# Fitting a nanobody to an acidic helix on Imm1

This site on Imm1, an immunity protein from Actinomycetes, posed a mixed chemical problem. Along a helix and its neighbouring loops, aspartates that need water or hydrogen-bond partners lay among hydrophobic side chains that favor burial. A binder had to accommodate both. All structures and binding effects here were computed rather than measured, and may be mistaken.

The target, possibly one domain of the protein: MGVSLYYTARRATPLTDAELTAVGQVVDTYNANAPFSLEEEGLYLYDRLESGTVLDGSTKLPTADDRAVPSLVHWLAGITALRSAVPDAHWTFTLDDYEIDWDDHTGYHLPGLAD

The starting nanobody: EVQLVESGGGLVQAGDSLRLSCTASGRTLVTYAMAWFRQAPGKEREFVSVIGLYSGNTDYADSVRGRFSISADSAKNTVYLQMNSLKPEDTAVYYCAVLGISGPYLSRNPEDYGHWGQGTQVTVSS

Predicted starting complex, target first:
């Protein structure tokens, strides 16, 4: 019984070379610095995309009770950075079926989660 | 489609050095980690080394630690493997791979890699 994060960016035009580089930097950096990076899944980006989708991916949260919350806090910051790398797109970010809200000042956040 | 092109293999003597390179190219591909694996005749493909292209973080199999060095040029999606103090047991086909399936950061498991090159032969004679 796993819980996953899903993140998608949609727009008509492909990512530019600069956007591809910025996305790679965000993914590598946040995966390197994740709380349990050697044991648990990092951010994964799918290489096969539907027409009109420029970024699509997922990561499964750790199943251990004391790992899931620190990982979630880390990925909220990571997907905020990822969206900032491709701002000219329509973003969807969910925790399973729950759509995570975006704030223009703080980025992605969840109610009751310590910032 | 993603293409990985390895080069730099060859026949050398024990104690020699070789430098392998691998470039990832193709359609829109976000690449953040690239790895080397090798396969000797009659053996399973084994992990050699991996690097995060932007972070510079590395990992090595125990059998090559201290002798091999991995590096990257992230602007070109290219990884290099400097192989020093080569031994006959290093003889293998060396494969470059890009992390592309769910798994841990800098995974050693070949099943976590989604795209593979055709390989380059390294032969170390005594």
């Amino acid at each position: 019984m796993g819980v996953s994060l899903y993140y998608t960016a949609r727009r008509a035009t492909p990512l530019t070379d600069a956007e591809l580089t910025a996305v790679g930097q965000v993914v590598d950096t946040y995966n390197a610095n994740a709380p349990f990076s050697l044991e648990e899944e990092g951010l994964y980006l799918y290489d096969r995309l539907e027409s009109g989708t420029v970024l699509d991916g997922s990561t499964k949260l750790p199943t251990a009770d004391d790992r899931a919350v620190p990982s979630l806090v880390h990925w909220l910051a990571g997907i905020t950075a990822l969206r900032s790398a491709v701002p000219d797109a329509h973003w969807t970010f969910t925790l399973d079926d729950y759509e995570i809200d975006w704030d223009d000042h703080t980025g992605y956040h969840l109610p009751g989660l310590a910032d | 489609e993603v293409q990985l092109v390895e080069s730099g293999g060859g026949l050398v003597q024990a104690g020699d050095s070789l430098r392998l390179s691998c470039t990832a190219s193709g359609r829109t591909l976000v690449t953040y980690a690239m790895a080397w694996f090798r396969q000797a005749p009659g053996k399973e493909r084994e992990f050699v080394s991996v690097i995060g292209l932007y972070s510079g973080n590395t990992d090595y199999a125990d059998s090559v630690r201290g002798r091999f060095s991995i590096s990257a040029d992230s602007a070109k999606n290219t990884v290099y493997l400097q192989m020093n103090s080569l031994k006959p047991e290093d003889t293998a086909v060396y494969y470059c791979a890009v992390l592309g399936i769910s798994g841990p950061y800098l995974s050693r498991n070949p099943e976590d890699y989604g795209h593979w090159g055709q390989g380059t032969q390294v032969t170390v004679s005594s």

Numbering runs sequentially along each chain, following no antibody scheme. At the start, the binder's first recognition loop, CDR1, lay against target Val23, Val27, Asp28, Leu45 and Asp47. CDR2 hydrogen-bonded to target Asp28, while CDR3 reached both that aspartate and the target's loops. Each mutant was made from the best design so far.

## Gly103 to Asp and Tyr105 to Lys

Changing Gly103 to Asp and Tyr105 to Lys in CDR3 made binding far less likely, by the model. The tyrosine had hydrogen-bonded to target Asp28, and the glycine had grazed target Glu40 and Glu41. The mutant could not be placed reliably, but losing the ring and adding an acid near glutamates were both plausible costs.

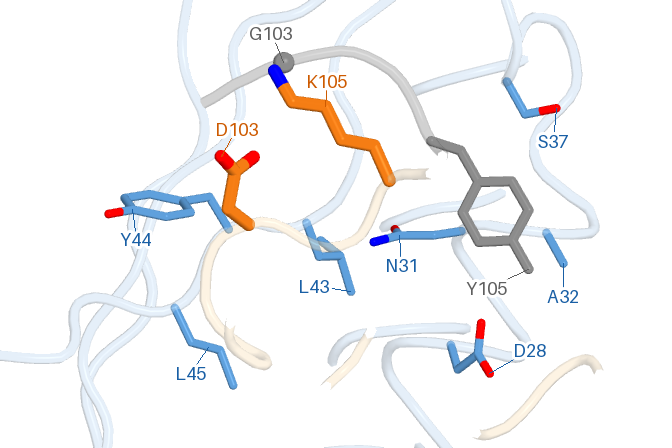
Gly103 to Asp and Tyr105 to Lys on the earlier pose, with old side chains gray, new ones orange and target residues, including Asp28 and Asn31, blue. In every panel, a dashed line is a polar contact in that particular model; a bond that most other predictions lack is treated as absent in the text.

## Gly52 to Lys and Pro104 to Gln

With Gly52 to Lys and Pro104 to Gln, the nanobody was predicted to be far less likely to bind. The CDR2 glycine had sat close to target Asp28, and the CDR3 proline had skimmed target Ser37 through Glu40. No dependable complex emerged; lysine may have needed more room than glycine left.

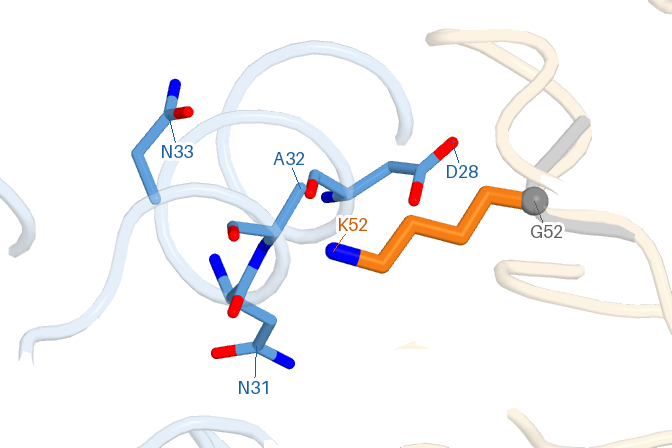
Gly52 to Lys on the earlier pose, near target Asp28 and Asn31.

## Asn57 to Val

Changing Asn57 to Val in CDR2 made the nanobody far more likely to bind, by the model. Both side chains only brushed target Ala32, although binder Tyr54 gained contact with target Thr21. Those contacts hardly explained so large an effect; perhaps the branched valine steadied CDR2. The change was carried forward.

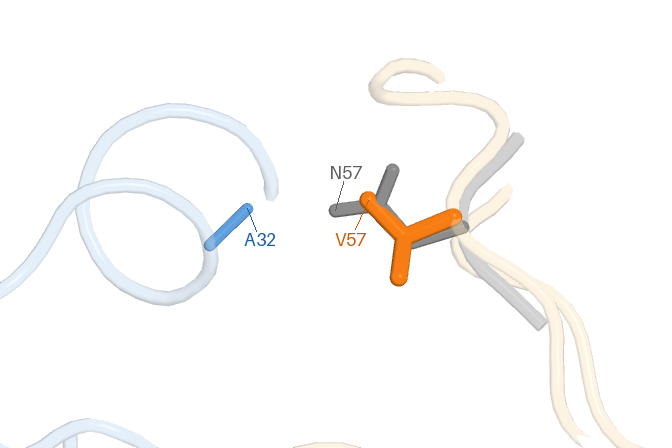
Asn57 to Val beside target Ala32.

## Val30 to Ser and Ile101 to Leu

The model rated a mutant carrying Val30 to Ser and Ile101 to Leu less likely to bind. In CDR1, valine had rested against target Val23 and Leu45, whereas serine found no lasting partner. Binder Arg27, Leu29 and Tyr54 also lost contacts. In CDR3, leucine merely grazed target Tyr44, as isoleucine had.

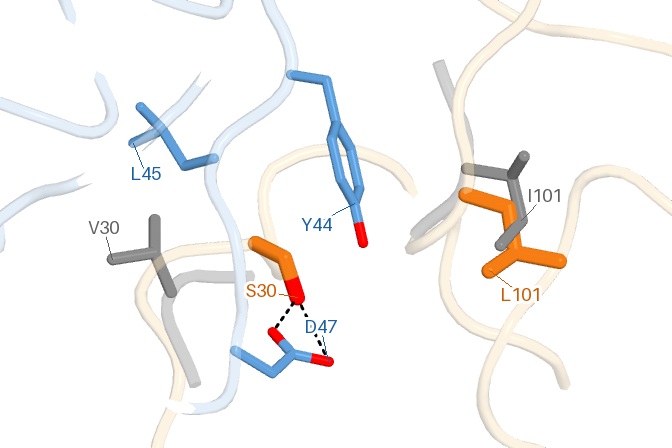
Val30 to Ser and Ile101 to Leu on the new pose, with target Tyr44, Leu45 and Asp47.

## Leu29 to Met and Gly52 to Ser

Pairing Leu29 to Met with Gly52 to Ser left binding far less likely in the prediction. The CDR1 leucine had leaned on target Asp47, and the glycine had bordered target Asp28. Both changes were chemically modest, and without a trustworthy structure the loss went unexplained.

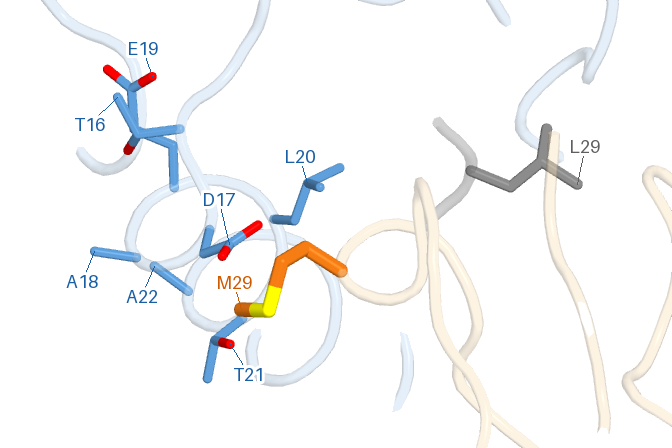
Leu29 to Met on the earlier pose, near target Asp17, Leu20 and Thr21.

## Tyr54 to Ile and Tyr105 to Lys

The mutant with Tyr54 to Ile and Tyr105 to Lys was far less likely to bind, by the model. Together the tyrosines had covered the target helix from Thr21 to Ala32, flanking Asp28. Neither replacement offered a broad, flat ring, which may be why no convincing arrangement was found.

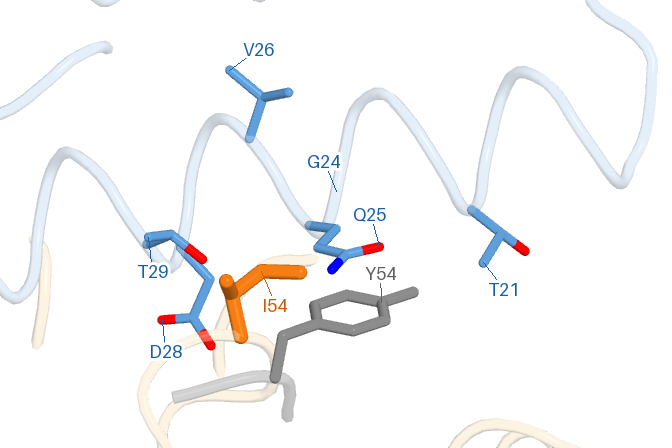
Tyr54 to Ile on the earlier pose, facing target Gly24, Gln25 and Asp28.

## Val30 to Ser

On its own, Val30 to Ser lowered the predicted likelihood of binding. Hydrophobic contact with target Val23 and Leu45 gave way to a faint touch on Asp47, while binder Leu29 moved from target Asp47 to Leu20 and Leu45. In this version of CDR1, the rearrangement apparently did not repay the loss of valine.

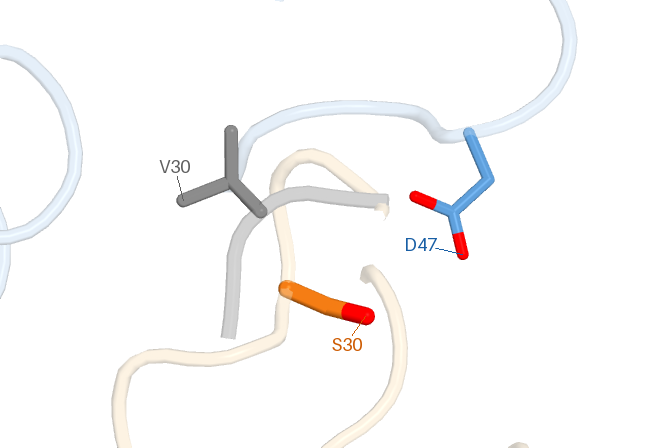
Val30 to Ser on the new pose, beside target Asp47.

## Tyr54 to Lys and Gly103 to Pro

Changing Tyr54 to Lys and Gly103 to Pro made binding far less likely, according to the model. The mutant's position on the target was uncertain. Lysine might complement target Asp28 in charge, but probably could not replace a ring lying over target Gly24 and Gln25. Proline may also have constrained CDR3 near target Glu40.

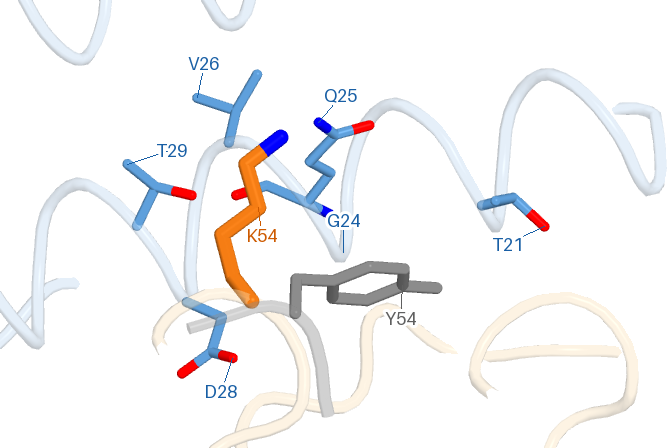
Tyr54 to Lys on the earlier pose, near target Gly24, Gln25 and Asp28.

## Leu53 to Phe

The single change Leu53 to Phe gave a mutant computed to be far less likely to bind. This CDR2 position kept its backbone hydrogen bond to target Asp28, but binder Arg27 lost contact with target Leu20, and binder Tyr32 with target Gly24. The larger ring may have disturbed neighbouring CDR1.

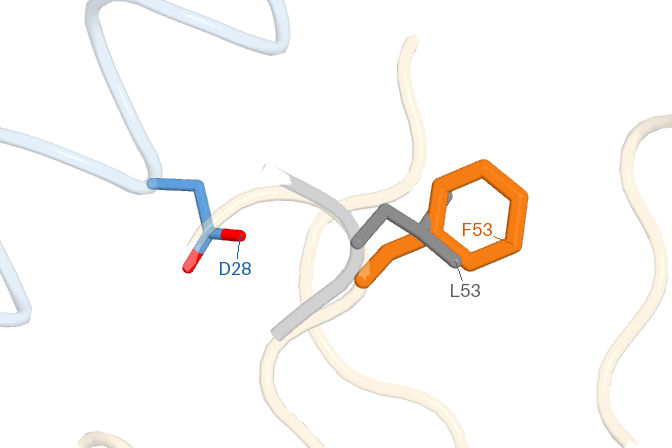
Leu53 to Phe beside target Asp28.

## Ser55 to Val and Gly103 to Pro

Binding became far less likely, by the model, after Ser55 to Val and Gly103 to Pro. Valine touched target Asp28, Thr29 and Ala32 and kept the backbone hydrogen bond to Asp28, but lacked serine's bonding hydroxyl. Proline stayed at the fringe, near target Glu40. Covering a carboxylate while removing one of its partners was a possible cost.

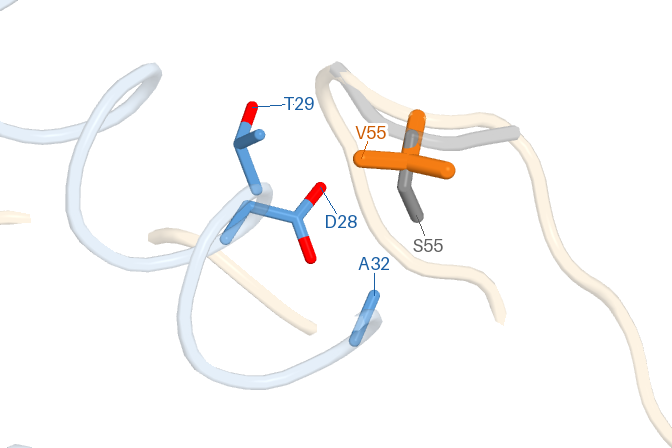
Ser55 to Val with target Asp28, Thr29 and Ala32.

## Gly52 to Arg and Gly100 to Ser

Combining Gly52 to Arg with Gly100 to Ser sharply reduced the modelled likelihood of binding. The glycines had lightly touched target Asp28 and Tyr44, respectively; their replacements could not be located reliably. Tight space at binder position 52 would fit lysine, serine and arginine alike, though each came with another change.

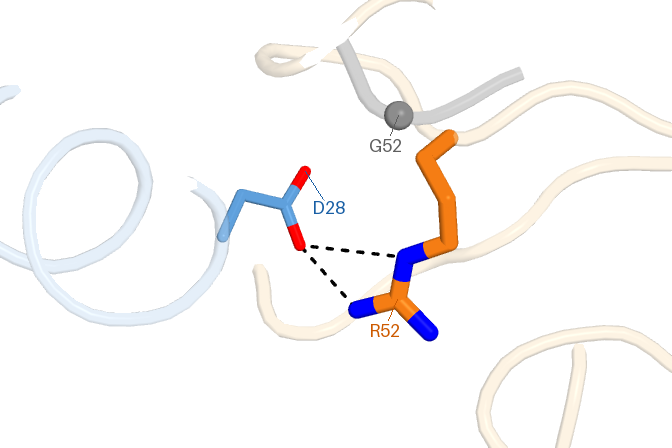
Gly52 to Arg near target Asp28.

## Tyr54 to Asn and Pro104 to His

The model judged the mutant with Tyr54 to Asn and Pro104 to His far less likely to bind. It settled on no clear binding geometry. Asparagine was probably too small to cover the target helix from Thr21 to Asp28, and losing proline may have loosened CDR3.

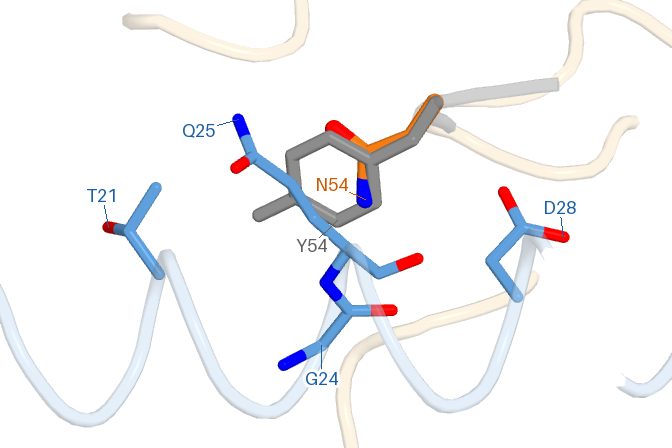
Tyr54 to Asn with target Thr21, Gly24, Gln25 and Asp28.

## Val57 to Arg and Leu106 to Gly

With Val57 to Arg and Leu106 to Gly, binding was predicted to be less likely. Arginine made fuller contact with target Ala32 than valine had, while CDR3 position 106 had no stable target partner either way. The contacts did not explain the decline, which may have arisen within the binder.

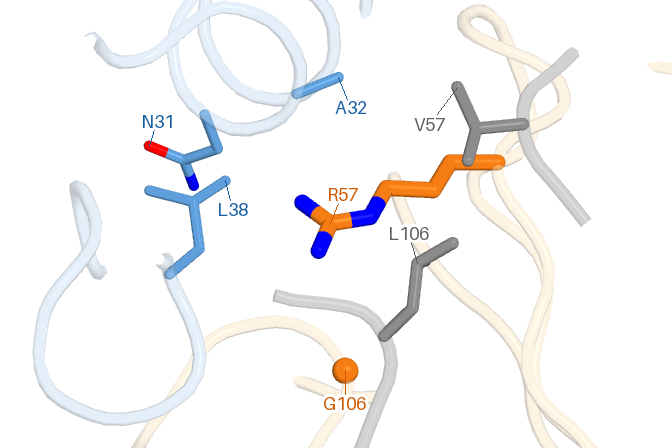
Val57 to Arg and Leu106 to Gly, with target Asn31, Ala32 and Leu38.

## Ile101 to Leu and Pro110 to Arg

Changing Ile101 to Leu and Pro110 to Arg in CDR3 made binding more likely, by the model. Isoleucine had only grazed target Tyr44, but leucine settled against target Leu45, which binder Val30 released. Binder Tyr105 gained a hydrogen bond to the backbone of target Asp28. Position 110 made no consistent target contact, though an indirect contribution remained possible. Both changes entered the best design so far.

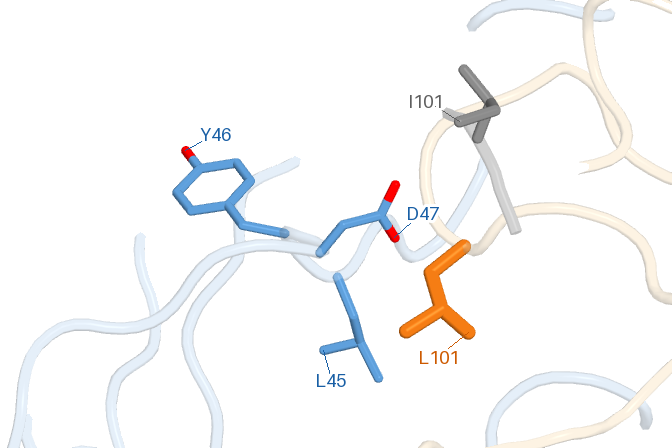
Ile101 to Leu on the new pose, beside target Leu45, Tyr46 and Asp47.

## Leu29 to Ser and Val30 to Ser

The mutant with Leu29 to Ser and Val30 to Ser was more likely to bind in the prediction. Where leucine had brushed target Leu20, Ser29 hydrogen-bonded to target Asp17 and, backbone to backbone, to Thr21. Binder position 30 exchanged target Val23 for Leu20, and binder Leu101 took up Val23.

Serine at position 30 had been unfavorable earlier, so its effect seemed to depend on context: here it had a polar neighbour, and CDR3 covered the vacated hydrophobic spot. Both serines were kept.

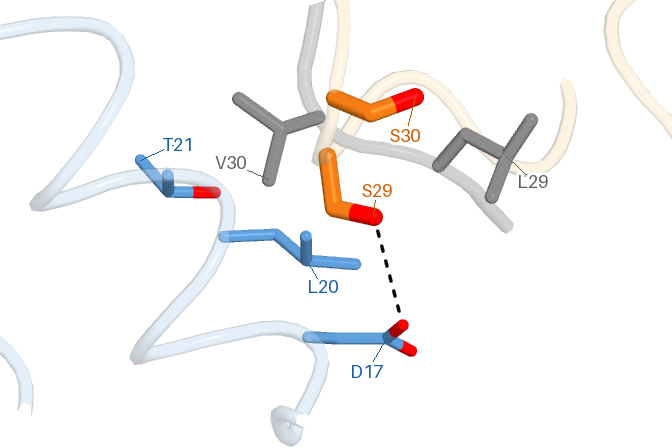
Leu29 to Ser and Val30 to Ser on the new pose, with target Asp17, Leu20 and Thr21.

## Ser29 to Leu and Gly114 to Ala

Ser29 to Leu with Gly114 to Ala made binding far less likely, by the model. Leucine traded serine's hydrogen bonds for contact with target Leu45, the nanobody shifted, and its Arg27 lost a salt bridge to target Asp17. CDR3 position 114 had no persistent target contact, so CDR1 was the likelier, though unproven, cause.

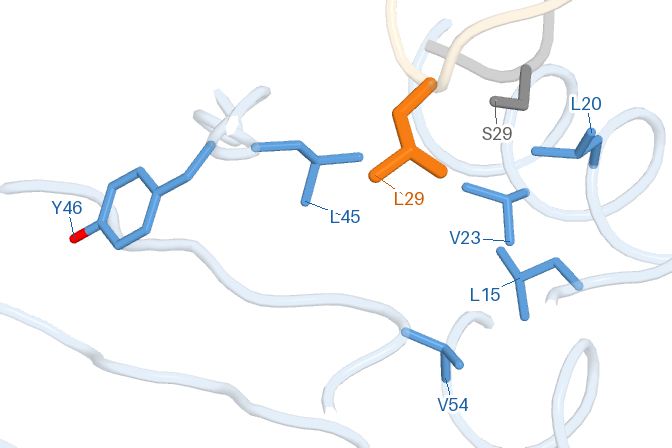
Ser29 to Leu on the new pose, near target Leu20, Val23 and Leu45.

## Arg27 to His and Tyr32 to Gly

After Arg27 to His and Tyr32 to Gly in CDR1, the computed likelihood of binding fell steeply. Histidine replaced the salt bridge to target Asp17 with a hydrogen bond. Tyrosine had covered target Gly24, Val27 and Asp28, whereas glycine scarcely reached Asp28. The binder moved, and its Ser29 lost its bonds to target Asp17 and Thr21.

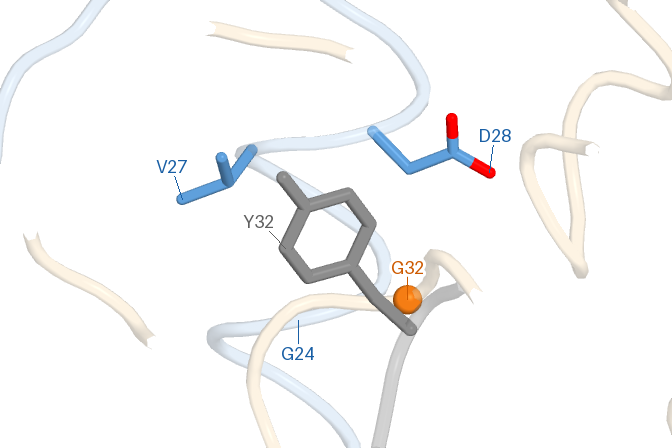
Tyr32 to Gly facing target Gly24, Val27 and Asp28.

## Ser55 to Tyr and Pro104 to Leu

The nanobody with Ser55 to Tyr and Pro104 to Leu was far less likely to bind, by the model. Serine had hydrogen-bonded to target Asp28, and proline had by now come to rest on target Tyr44. No reliable complex was obtained, but tyrosine, like valine, probably could not reproduce serine's close hydroxyl bond.

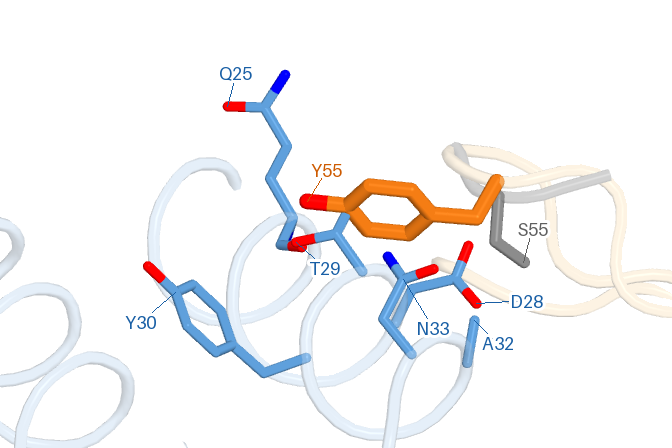
Ser55 to Tyr on the earlier pose, near target Asp28, Thr29 and Ala32.

## The resulting design and what the site favors

The best design overall carried Leu29 to Ser, Val30 to Ser, Asn57 to Val, Ile101 to Leu and Pro110 to Arg. By the model, it was far more likely to bind than the start, and its interface was predicted with confidence.

Its sequence: EVQLVESGGGLVQAGDSLRLSCTASGRTSSTYAMAWFRQAPGKEREFVSVIGLYSGVTDYADSVRGRFSISADSAKNTVYLQMNSLKPEDTAVYYCAVLGLSGPYLSRNREDYGHWGQGTQVTVSS

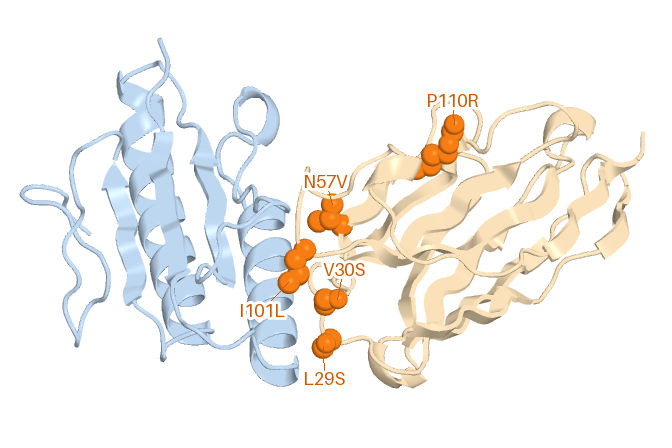
The final complex, with the target pale blue, the binder pale orange and side chains that differ from the start as orange spheres.

The predictions favored surrounding target Asp28 with hydrogen bonds, from the backbone of binder residues 53 to 55 and the hydroxyls of Ser55 and Tyr105. Aromatic rings at binder positions 32, 54 and 105 covered the helix around it. At target Asp17, the favored partners were a positive Arg27 and a small, polar Ser29, accompanied by Ser30. Aliphatic side chains suited binder positions 57 and 101, facing target Ala32 and Val23, while binder Ser102, Gly103 and Pro104 followed the target loop from Tyr44 to Asp47.

The predictions disfavored phenylalanine at binder position 53, and serine at 30 while leucine occupied 29. Less certainly, because those changes came in pairs, they argued against enlarging the binder's Gly52, replacing Ser55, Gly103 or Pro104, and giving up the tyrosines on the helix.